# Reading a nanobody interface, one step at a time

The target is a guanylate kinase/L-type calcium channel beta subunit domain-containing protein from Clostridium sp. AF50-3, and the binder is a nanobody of 118 residues.

Target sequence: MKEIPMSKKTIFLVAGRSAVGKSSLVHAVCEKTGLVPVKSYATRPPRPGETSENSDHIFISEEDVAGYENDMVAYTEINGAKYFVTREILDESDIYVIDPAGIKFLLDTVGDEYNFIQVYIRVPSSTAKQRAAQRGDAVFEERRKSEDEHFSQYEHDMPWQYHILNDGTFESGVEKLERIIRKEQERAKAETNS

Starting binder sequence: QVQLVESGGGLVQAGGSLRLSCVVSGSIPSINLMGWYRQAPGKQRELVAAILSESNPRYVDSVKGRFTISKDNAKKTVYLQMNSLKPEDTADYFCNLFQPTSSPEYVWGQGTQVTVSS

Predicted structure:
Amino acid sequence: MKEIPMSKKTIFLVAGRSAVGKSSLVHAVCEKTGLVPVKSYATRPPRPGETSENSDHIFISEEDVAGYENDMVAYTEINGAKYFVTREILDESDIYVIDPAGIKFLLDTVGDEYNFIQVYIRVPSSTAKQRAAQRGDAVFEERRKSEDEHFSQYEHDMPWQYHILNDGTFESGVEKLERIIRKEQERAKAETNS
Amino acid sequence: QVQLVESGGGLVQAGGSLRLSCVVSGSIPSINLMGWYRQAPGKQRELVAAILSESNPRYVDSVKGRFTISKDNAKKTVYLQMNSLKPEDTADYFCNLFQPTSSPEYVWGQGTQVTVSS
């Protein structure tokens, strides 16, 4: 009996520096399209008012991490906190807000098992500074300093399939991301029907 | 300073076997990604297999069922058992350590040559 090749599941990987609005864009797109965003496990404490239900994370204790090690497909450490995703979560999800180091991990572990579409979101530097000043966001300034060394290599060297310049309205950013999603969904349908 | 030293390469007939070893010196986080890459003449370096701590191995399709990656944390050593070798497996094989922290670092070994004759 001949095996019929199965198409690989498409998962969108969305990266960008802090303050480019990537999480907000992804959540808005998910509401419009029905796509399921990844929730990653995290060992950082929840912030005030943050729960696993209203966060991009499922909060667990440091002691629980070892029980997931056999199932991890993505992992990063940021400021002593561990962030990871299991195969089960990835298989149930469609779009993943993830940093470039996490993408490298993911591609090295399961890159041949999925159709990963890499999308990079950026804003002009002047826009990012203006938004931070308006909010008085000291956390943004600390993140920016940390990110300059991490992201510069990856912004240039990663094989991004799509770039989104988020320089207009929120709605225009959502439309740009949605267009990419629809294009890749149509491409995937064509490959399955061929 | 973290260093990786590969060994176990050589000349082998098609259908034969080799076992590569990679010894890690220095201090590394308990959760890390180690792997084997290969580079044939005139080609780009490509992933062959990767492994977390002591379990959860991953393979590219071209080596699945023939190669086995394993990790011995007590010896700080990662192995690649290569069975049913083919001439297209001929390459320099490199051990890699990826430390997925906020300052991610890639560490490479010097490589070990594998030559598979027909």
């Amino acid at each position: 009996m001949k095996e019929i090749p199965m198409s690989k599941k498409t998962i969108f990987l969305v990266a960008g520096r802090s303050a480019v609005g990537k999480s907000s864009l992804v959540h808005a797109v998910c509401e419009k399209t029905g796509l399921v965003p990844v929730k990653s496990y995290a060992t950082r404490p929840p912030r005030p008012g943050e729960t696993s239900e209203n966060s991009d994370h499922i909060f667990i204790s440091e002691e629980d991490v070892a029980g997931y090690e056999n199932d991890m497909v993505a992992y990063t450490e940021i400021n002593g906190a561990k962030y990871f995703v299991t195969r089960e979560i990835l298989d149930e999800s469609d779009i993943y807000v993830i940093d470039p180091a996490g993408i490298k991990f993911l591609l090295d572990t399961v890159g041949d098992e999925y159709n990963f579409i890499q999308v990079y979101i950026r804003v002009p530097s002047s826009t990012a500074k203006q938004r931070a000043a308006q909010r008085g966001d000291a956390v943004f300034e600390e993140r920016r300093k940390s990110e300059d060394e991490h992201f510069s290599q990856y912004e240039h060297d990663m094989p991004w399939q799509y770039h989104i310049l988020n320089d207009g309205t929120f709605e225009s950013g959502v439309e740009k991301l949605e267009r990419i999603i629809r294009k890749e969904q149509e491409r995937a349908k064509a490959e399955t029907n061929s | 300073q973290v260093q990786l030293v590969e060994s176990g390469g050589g000349l082998v007939q098609a259908g034969g076997s080799l076992r590569l070893s990679c010894v890690v010196s220095g201090s590394i986080p308990s959760i890390n990604l180690m792997g084997w890459y290969r580079q044939a003449p005139g080609k780009q370096r490509e992933l062959v297999a990767a492994i977390l701590s002591e379990s959860n191995p991953r393979y590219v399709d071209s080596v699945k069922g023939r190669f086995t990656i394993s990790k011995d944390n007590a010896k700080k050593t990662v192995y690649l058992q290569m069975n049913s070798l083919k001439p297209e497996d001929t390459a320099d094989y490199f051990c890699n350590l990826f430390q997925p922290t906020s300052s991610p670092e890639y560490v490479w070994g010097q490589g070990t040559q594998v030559t598979v004759s027909s």

All structures and binding outcomes here are computational predictions, and none has been measured. Residues are numbered sequentially along each chain, not by an antibody scheme.

The starting binder lays Leu33, Leu52 and Phe98 against the target's helical Phe105, while its Ile31 packs on target Glu69, Met72 and Tyr75. From the framework, Tyr37 hydrogen-bonds to target Lys104 and Asp108. The binder's CDR3 loop pairs backbone to backbone with a target strand at Glu77 and reaches on to target His150 and Tyr154. Each step is made on the running best and compared with it.

## CDR2 and the charged rim

What happens with S53I, in the binder's CDR2?

Result: Predicted affinity falls, and the starting design remains the running best. Ser53 only grazes target Glu69, and the isoleucine variant cannot be placed on the target with confidence. So light a contact does not explain the loss.

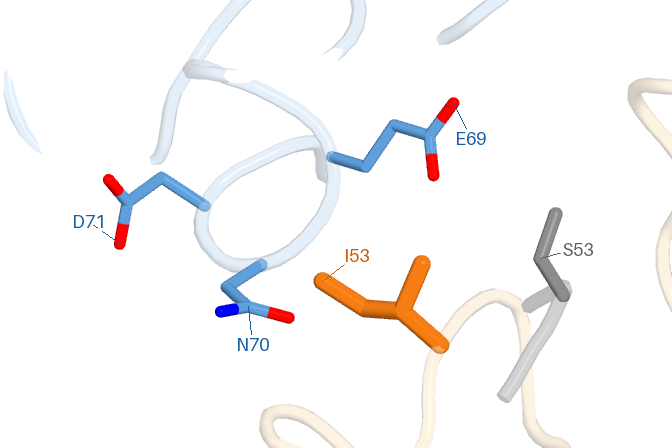
S53I overlaid on the earlier design's pose near target Glu69, Asn70 and Asp71, with the old side chain gray, the new one orange and target residues blue. Only one of the repeated predictions is pictured each time, with dashes for its possible hydrogen bonds; the text goes by what most predictions agree on, which may be fewer bonds.

How does Y106E, in CDR3, affect binding?

Result: Predicted binding is improved, and Y106E is carried forward. Binder Tyr106 packs on target Lys104. Glutamate keeps that packing and adds a salt bridge, so pairing the lysine's positive charge is the likely source of the gain.

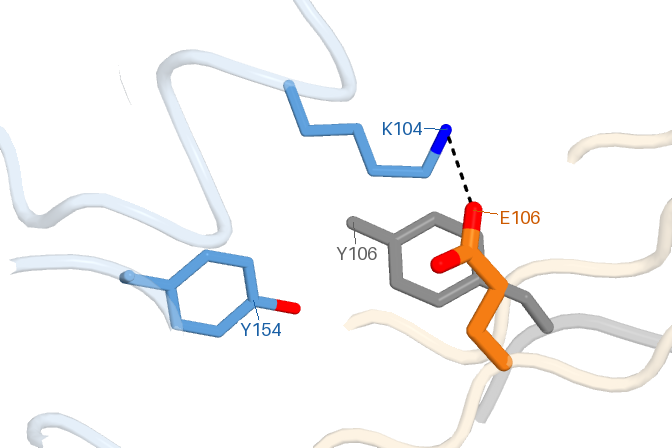
Y106E with target Lys104 and Tyr154.

What does R58Y do in CDR2?

Result: The variant is predicted to bind more weakly, so Arg58 stays. In the running best, this arginine hydrogen-bonds to the backbone of target Leu107, packs on Asp108 and Thr109, and forms a salt bridge with Asp112. Tyrosine packs along the target from Asp108 to Asp112 and hydrogen-bonds to the Asp112 backbone, but has no charge. Broader contact apparently cannot replace the ion pair on this acidic stretch.

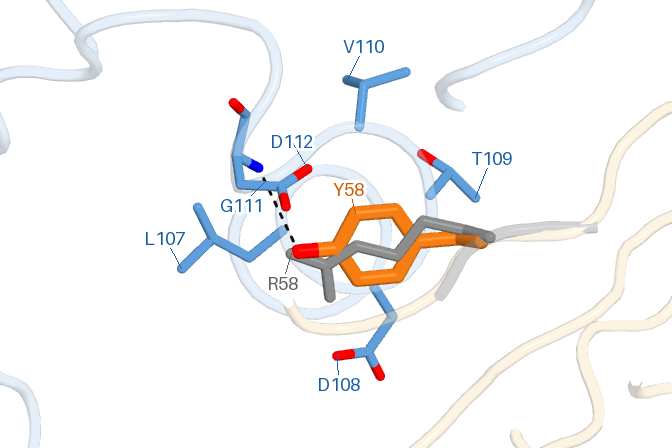
R58Y beside the target segment from Leu107 to Asp112.

## CDR3, CDR1 and the surfaces they face

What follows from P100A+S102R+S103P, all in CDR3?

Result: Predicted affinity rises sharply, and all three substitutions join the running best. Binder Pro100 packs on target Tyr75 and Phe105, whereas alanine packs on Thr76 and Ala101 and keeps the backbone hydrogen bond to Glu77. Binder Arg102 gives up serine's backbone bond to target Glu77, still touches Ile78, and adds packing on His150 and a salt bridge with Asp99. Binder Pro103 rests on target His150, as serine does. The new ion pair and a reshaped loop are plausible contributors, but no substitution can be credited alone.

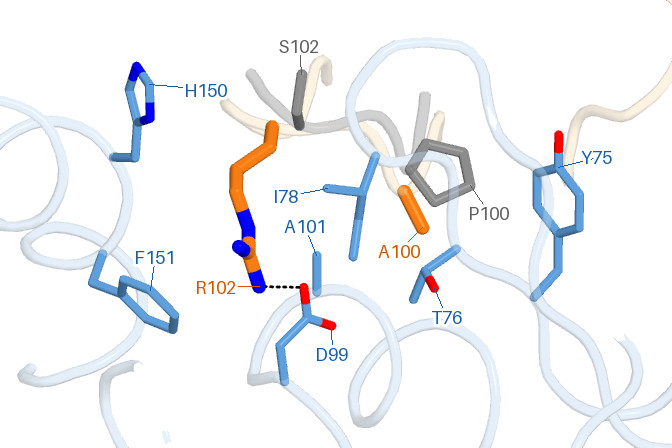
P100A and S102R among target residues including Tyr75, Thr76, Ile78, Asp99, Ala101 and His150.

Does P29G, in CDR1, alter predicted binding?

Result: It is predicted to be neutral and is not kept. Neither proline nor glycine makes a lasting contact with the target, and any added loop flexibility seems to matter little.

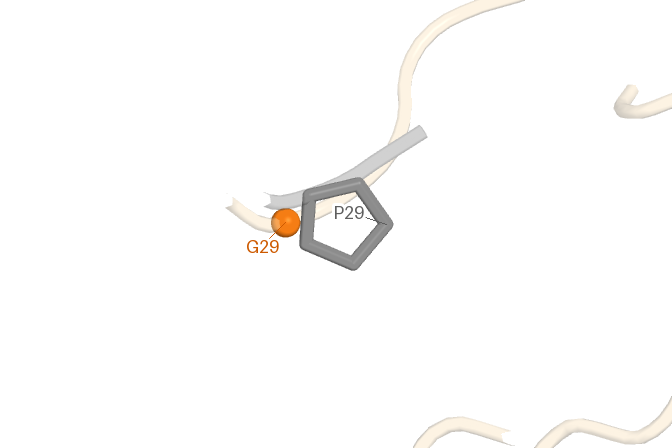
P29G, with no target residue close enough to be drawn.

What is the effect of L33D, also in CDR1?

Result: Predicted binding is greatly reduced, and Leu33 is retained. The leucine packs on target Phe105, Asp108 and Thr109, while the aspartate variant has no reliable docked structure. A carboxylate here would probably be shielded from water by the aromatic ring and repelled by target Asp108.

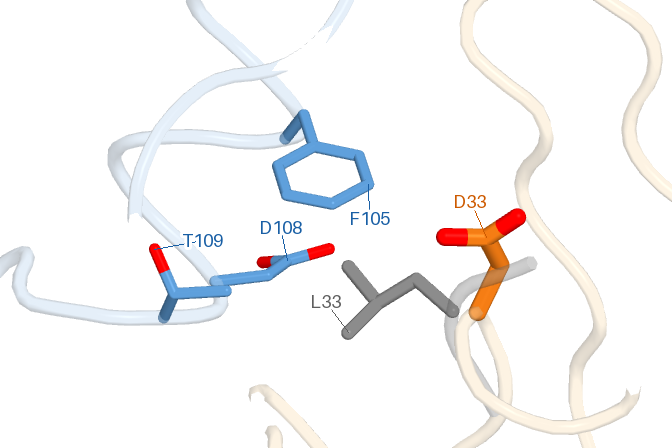
L33D overlaid on the earlier design's pose, with target Phe105, Asp108 and Thr109.

How does the binder respond to P103F in CDR3?

Result: Predicted affinity falls, so Pro103 stays. Phenylalanine keeps proline's contact with target His150 and adds Glu147. However, binder Ala100 loses its packing on target Thr76 and Ala101, and binder Thr101 loses its packing on Glu77. The larger, less constrained residue may pull the loop away from the target strand.

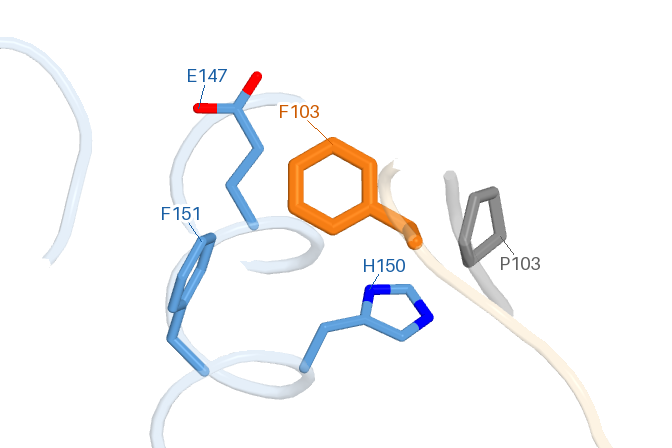
P103F with target Glu147, His150 and Phe151.

What does L33Q+T101I+R102G do across CDR1 and CDR3?

Result: The combination is predicted to be strongly deleterious and is set aside. In the running best, Leu33 packs on target Phe105, Asp108 and Thr109, Thr101 packs on Glu77, and Arg102 touches Ile78 and His150 while pairing with Asp99. The variant's placement is uncertain. Glutamine makes a hydrophobic position polar and glycine removes the charged side chain, but the separate effects of the three substitutions are unknown.

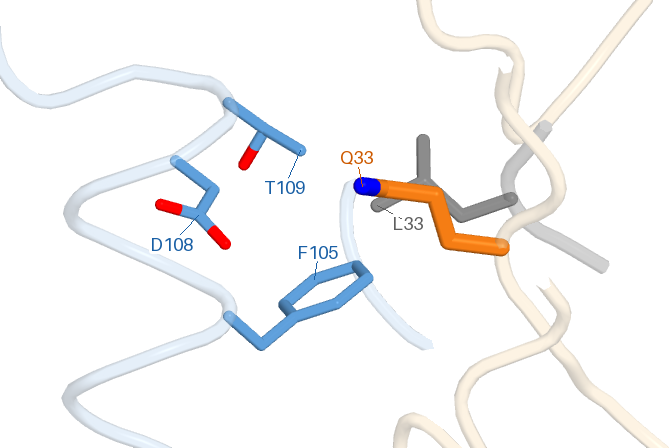
L33Q with target Phe105, Asp108 and Thr109.

And what of L33I on its own?

Result: Predicted binding is essentially unchanged, and the running best keeps leucine. Isoleucine still packs on target Phe105 and Asp108 but no longer reaches Thr109. Binder Leu52 picks up that contact, and binder Ile31 gains one with target Phe105. The hydrophobic cluster seems able to adjust around an aliphatic side chain of the same size.

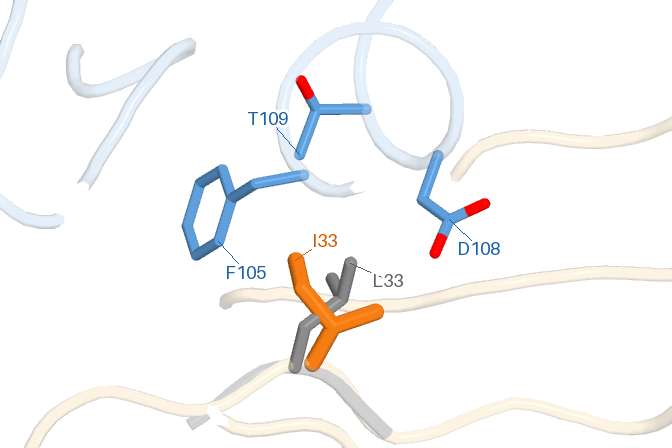
L33I with target Phe105, Asp108 and Thr109.

## Around target Phe105, Met72 and the strand edge

What comes of L52I+F98D+T101H, in CDR2 and CDR3?

Result: The variant is predicted to bind far more weakly and is dropped. Before the change, binder Leu52 packs on target Met72 and Phe105, binder Phe98 on target Ala101, Lys104 and Phe105, and binder Thr101 on target Glu77. Afterwards, no dependable binding arrangement emerges. Replacing an aromatic ring with a charge in the hydrophobic cluster is a reasonable suspect, although F98D is not tested alone.

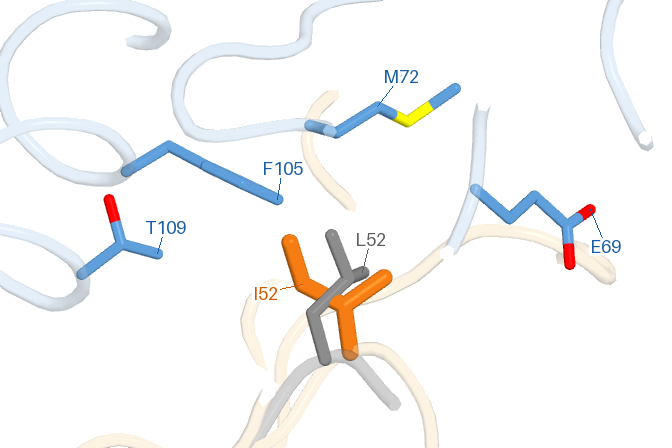
L52I with target Glu69, Met72, Phe105 and Thr109.

How does L33Y fare in CDR1?

Result: Predicted affinity falls steeply, and Leu33 remains. Tyrosine packs on target Phe105 and Asp108 and hydrogen-bonds to the Asp108 backbone, but loses Thr109. Elsewhere, binder Ile31 loses target Glu69, and binder Arg58 loses its salt bridge with Asp112. The ring probably crowds a site suited to leucine or isoleucine, shifting contacts on both sides.

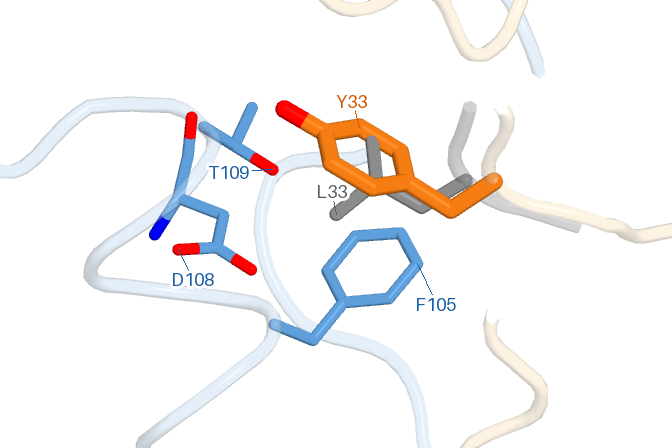
L33Y with target Phe105, Asp108 and Thr109.

What happens with S53Y in CDR2?

Result: The substitution is predicted to be neutral and is not adopted. Binder Ser53 now hydrogen-bonds to target Asn70, and tyrosine exchanges that bond for packing on Glu69 and Met72. Binder Ile31 loses target Glu69, and binder Asn56 loses its bond to the Met72 backbone, so gains and losses may cancel. Since tyrosine is tolerated, size alone cannot explain the earlier S53I result.

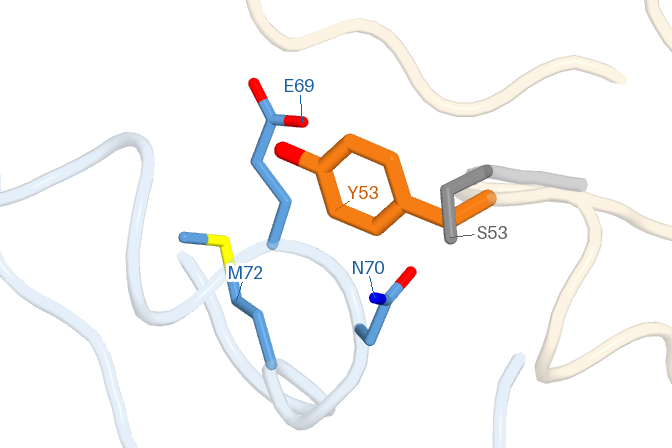
S53Y with target Glu69, Asn70 and Met72.

What is the outcome of T101S+R102N+P103F in CDR3?

Result: Predicted binding is much reduced, and the loop stays as it is. Binder Ser101 trades threonine's packing on target Glu77 for a hydrogen bond with Thr76 that involves the backbone. Binder Asn102 keeps target Ile78 but loses His150 and the Asp99 salt bridge, and binder Phe103 sits on target Ser146 instead of His150. P103F is already predicted to be deleterious alone, and the missing ion pair may deepen the loss.

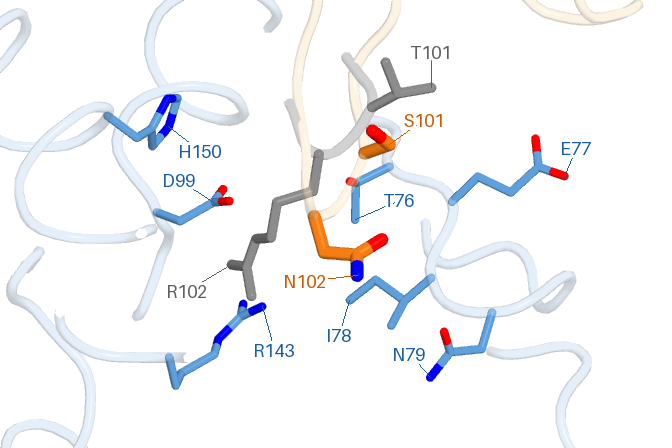
R102N and T101S with target residues including Thr76, Glu77, Ile78, Asp99 and His150.

## Within and beside the CDR2 and CDR3 contacts

Does P57T, in CDR2, make a difference?

Result: Predicted affinity rises, and P57T enters the running best. Neither residue touches the target consistently. Next door, binder Asn56 gains a hydrogen bond to the backbone of target Glu69 and packing on Asn70, while binder Ser55 loses its hydrogen bond to Asn70. The effect appears indirect, perhaps because removing proline's ring lets the loop settle differently.

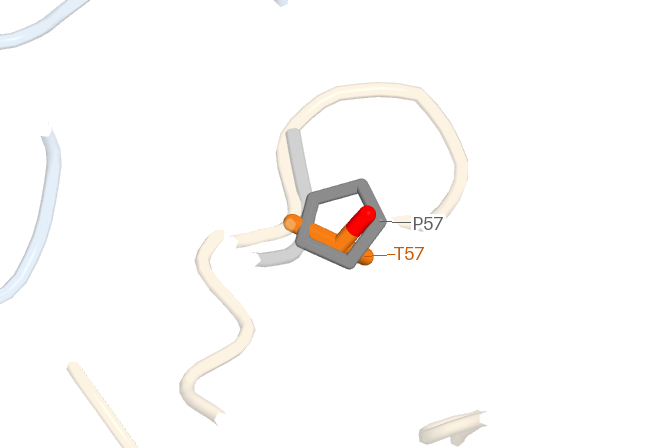
P57T, with no target residue near enough to be shown.

What about E105L in CDR3?

Result: Predicted binding is about the same, so the binder keeps Glu105. Neither side chain holds a contact with the target. A hydrogen bond appears between binder Gln99 and target Glu77, but brings no clear predicted benefit.

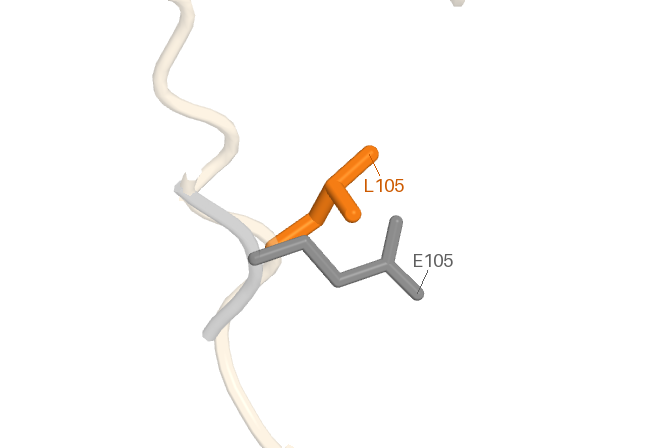
E105L, with no target residue within drawing range.

What does L52D+A100K+P104S do in CDR2 and CDR3?

Result: This set is predicted to be highly deleterious and is not carried forward. Binder Leu52 packs on target Met72 and Phe105. Binder Ala100 fits against target Thr76, Ala101 and Phe105 while bonding to the Glu77 backbone, and binder Pro104 packs on target Ala101 and Tyr154. The variant yields no trustworthy model of the complex. All three substitutions put charged or polar groups into nonpolar packing, and any of them could be responsible.

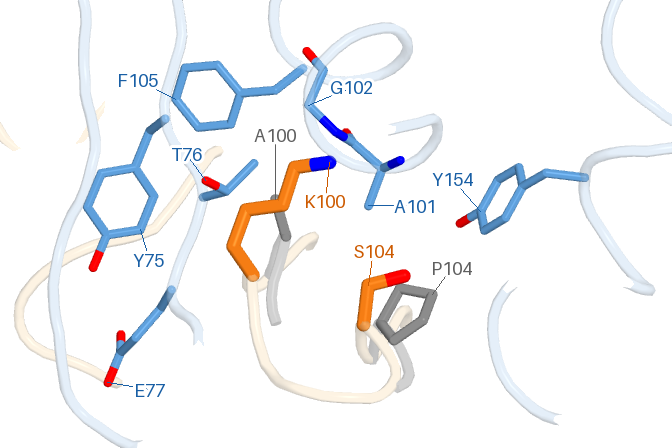
A100K and P104S overlaid on the earlier design's pose, with target residues including Thr76, Glu77, Ala101, Phe105 and Tyr154.

How does L52F, in CDR2, compare?

Result: The variant is predicted to bind more weakly, and Leu52 stays. Phenylalanine keeps leucine's contacts with target Met72 and Phe105 and adds Glu69. Binder Arg58 gains packing on target Asp108, but binder Tyr37 and Leu47 lose their contacts with that aspartate, and binder Leu33 loses Thr109. The larger ring may lever the framework away from the target helix.

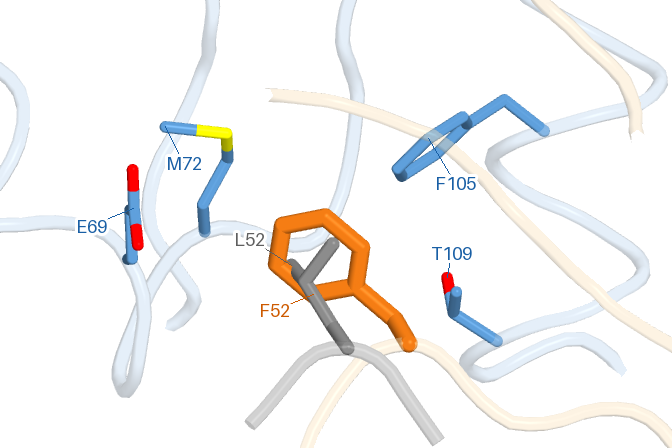
L52F with target Glu69, Met72, Phe105 and Thr109.

## What this target wants from a binder

The best design overall carries P57T+P100A+S102R+S103P+Y106E. It has a confidently modelled interface and is predicted to bind far more tightly than the starting design.

Final binder sequence: QVQLVESGGGLVQAGGSLRLSCVVSGSIPSINLMGWYRQAPGKQRELVAAILSESNTRYVDSVKGRFTISKDNAKKTVYLQMNSLKPEDTADYFCNLFQATRPPEEVWGQGTQVTVSS

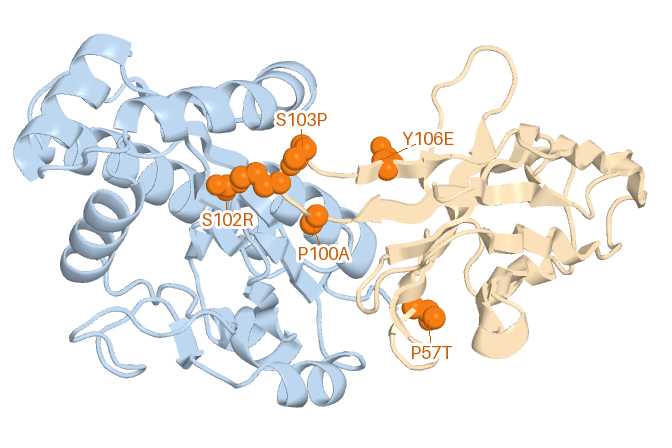
The whole final complex, with the target pale blue, the binder pale orange and side chains that differ from the start as orange spheres.

The predictions favor a closely fitted hydrophobic center around target Phe105, with leucine or isoleucine at binder position 33, leucine at 52 and the original Phe98. Binder Ile31 extends this packing toward target Met72 and Tyr75, and binder Tyr37 hydrogen-bonds to target Lys104 and Asp108.

Around that center, they favor complementary charges: binder Glu106 for target Lys104, binder Arg102 for target Asp99, and binder Arg58, joined by framework Lys64, for target Asp112. In CDR3, the preferred loop has a small Ala100 paired with the target backbone at Glu77, followed by Thr101, Arg102 and prolines at 103 and 104, though the evidence mostly supports these as a group. In CDR2, threonine is favored over proline at 57, probably through its effect on binder Asn56.

The predictions argue against aspartate or tyrosine at binder position 33, phenylalanine at 52 or 103, isoleucine at 53 and tyrosine at 58. Combinations that bring polar or charged side chains into the hydrophobic center also fare poorly. A larger side chain that touches more of this target is often predicted to bind more weakly, especially when its neighbors lose their contacts.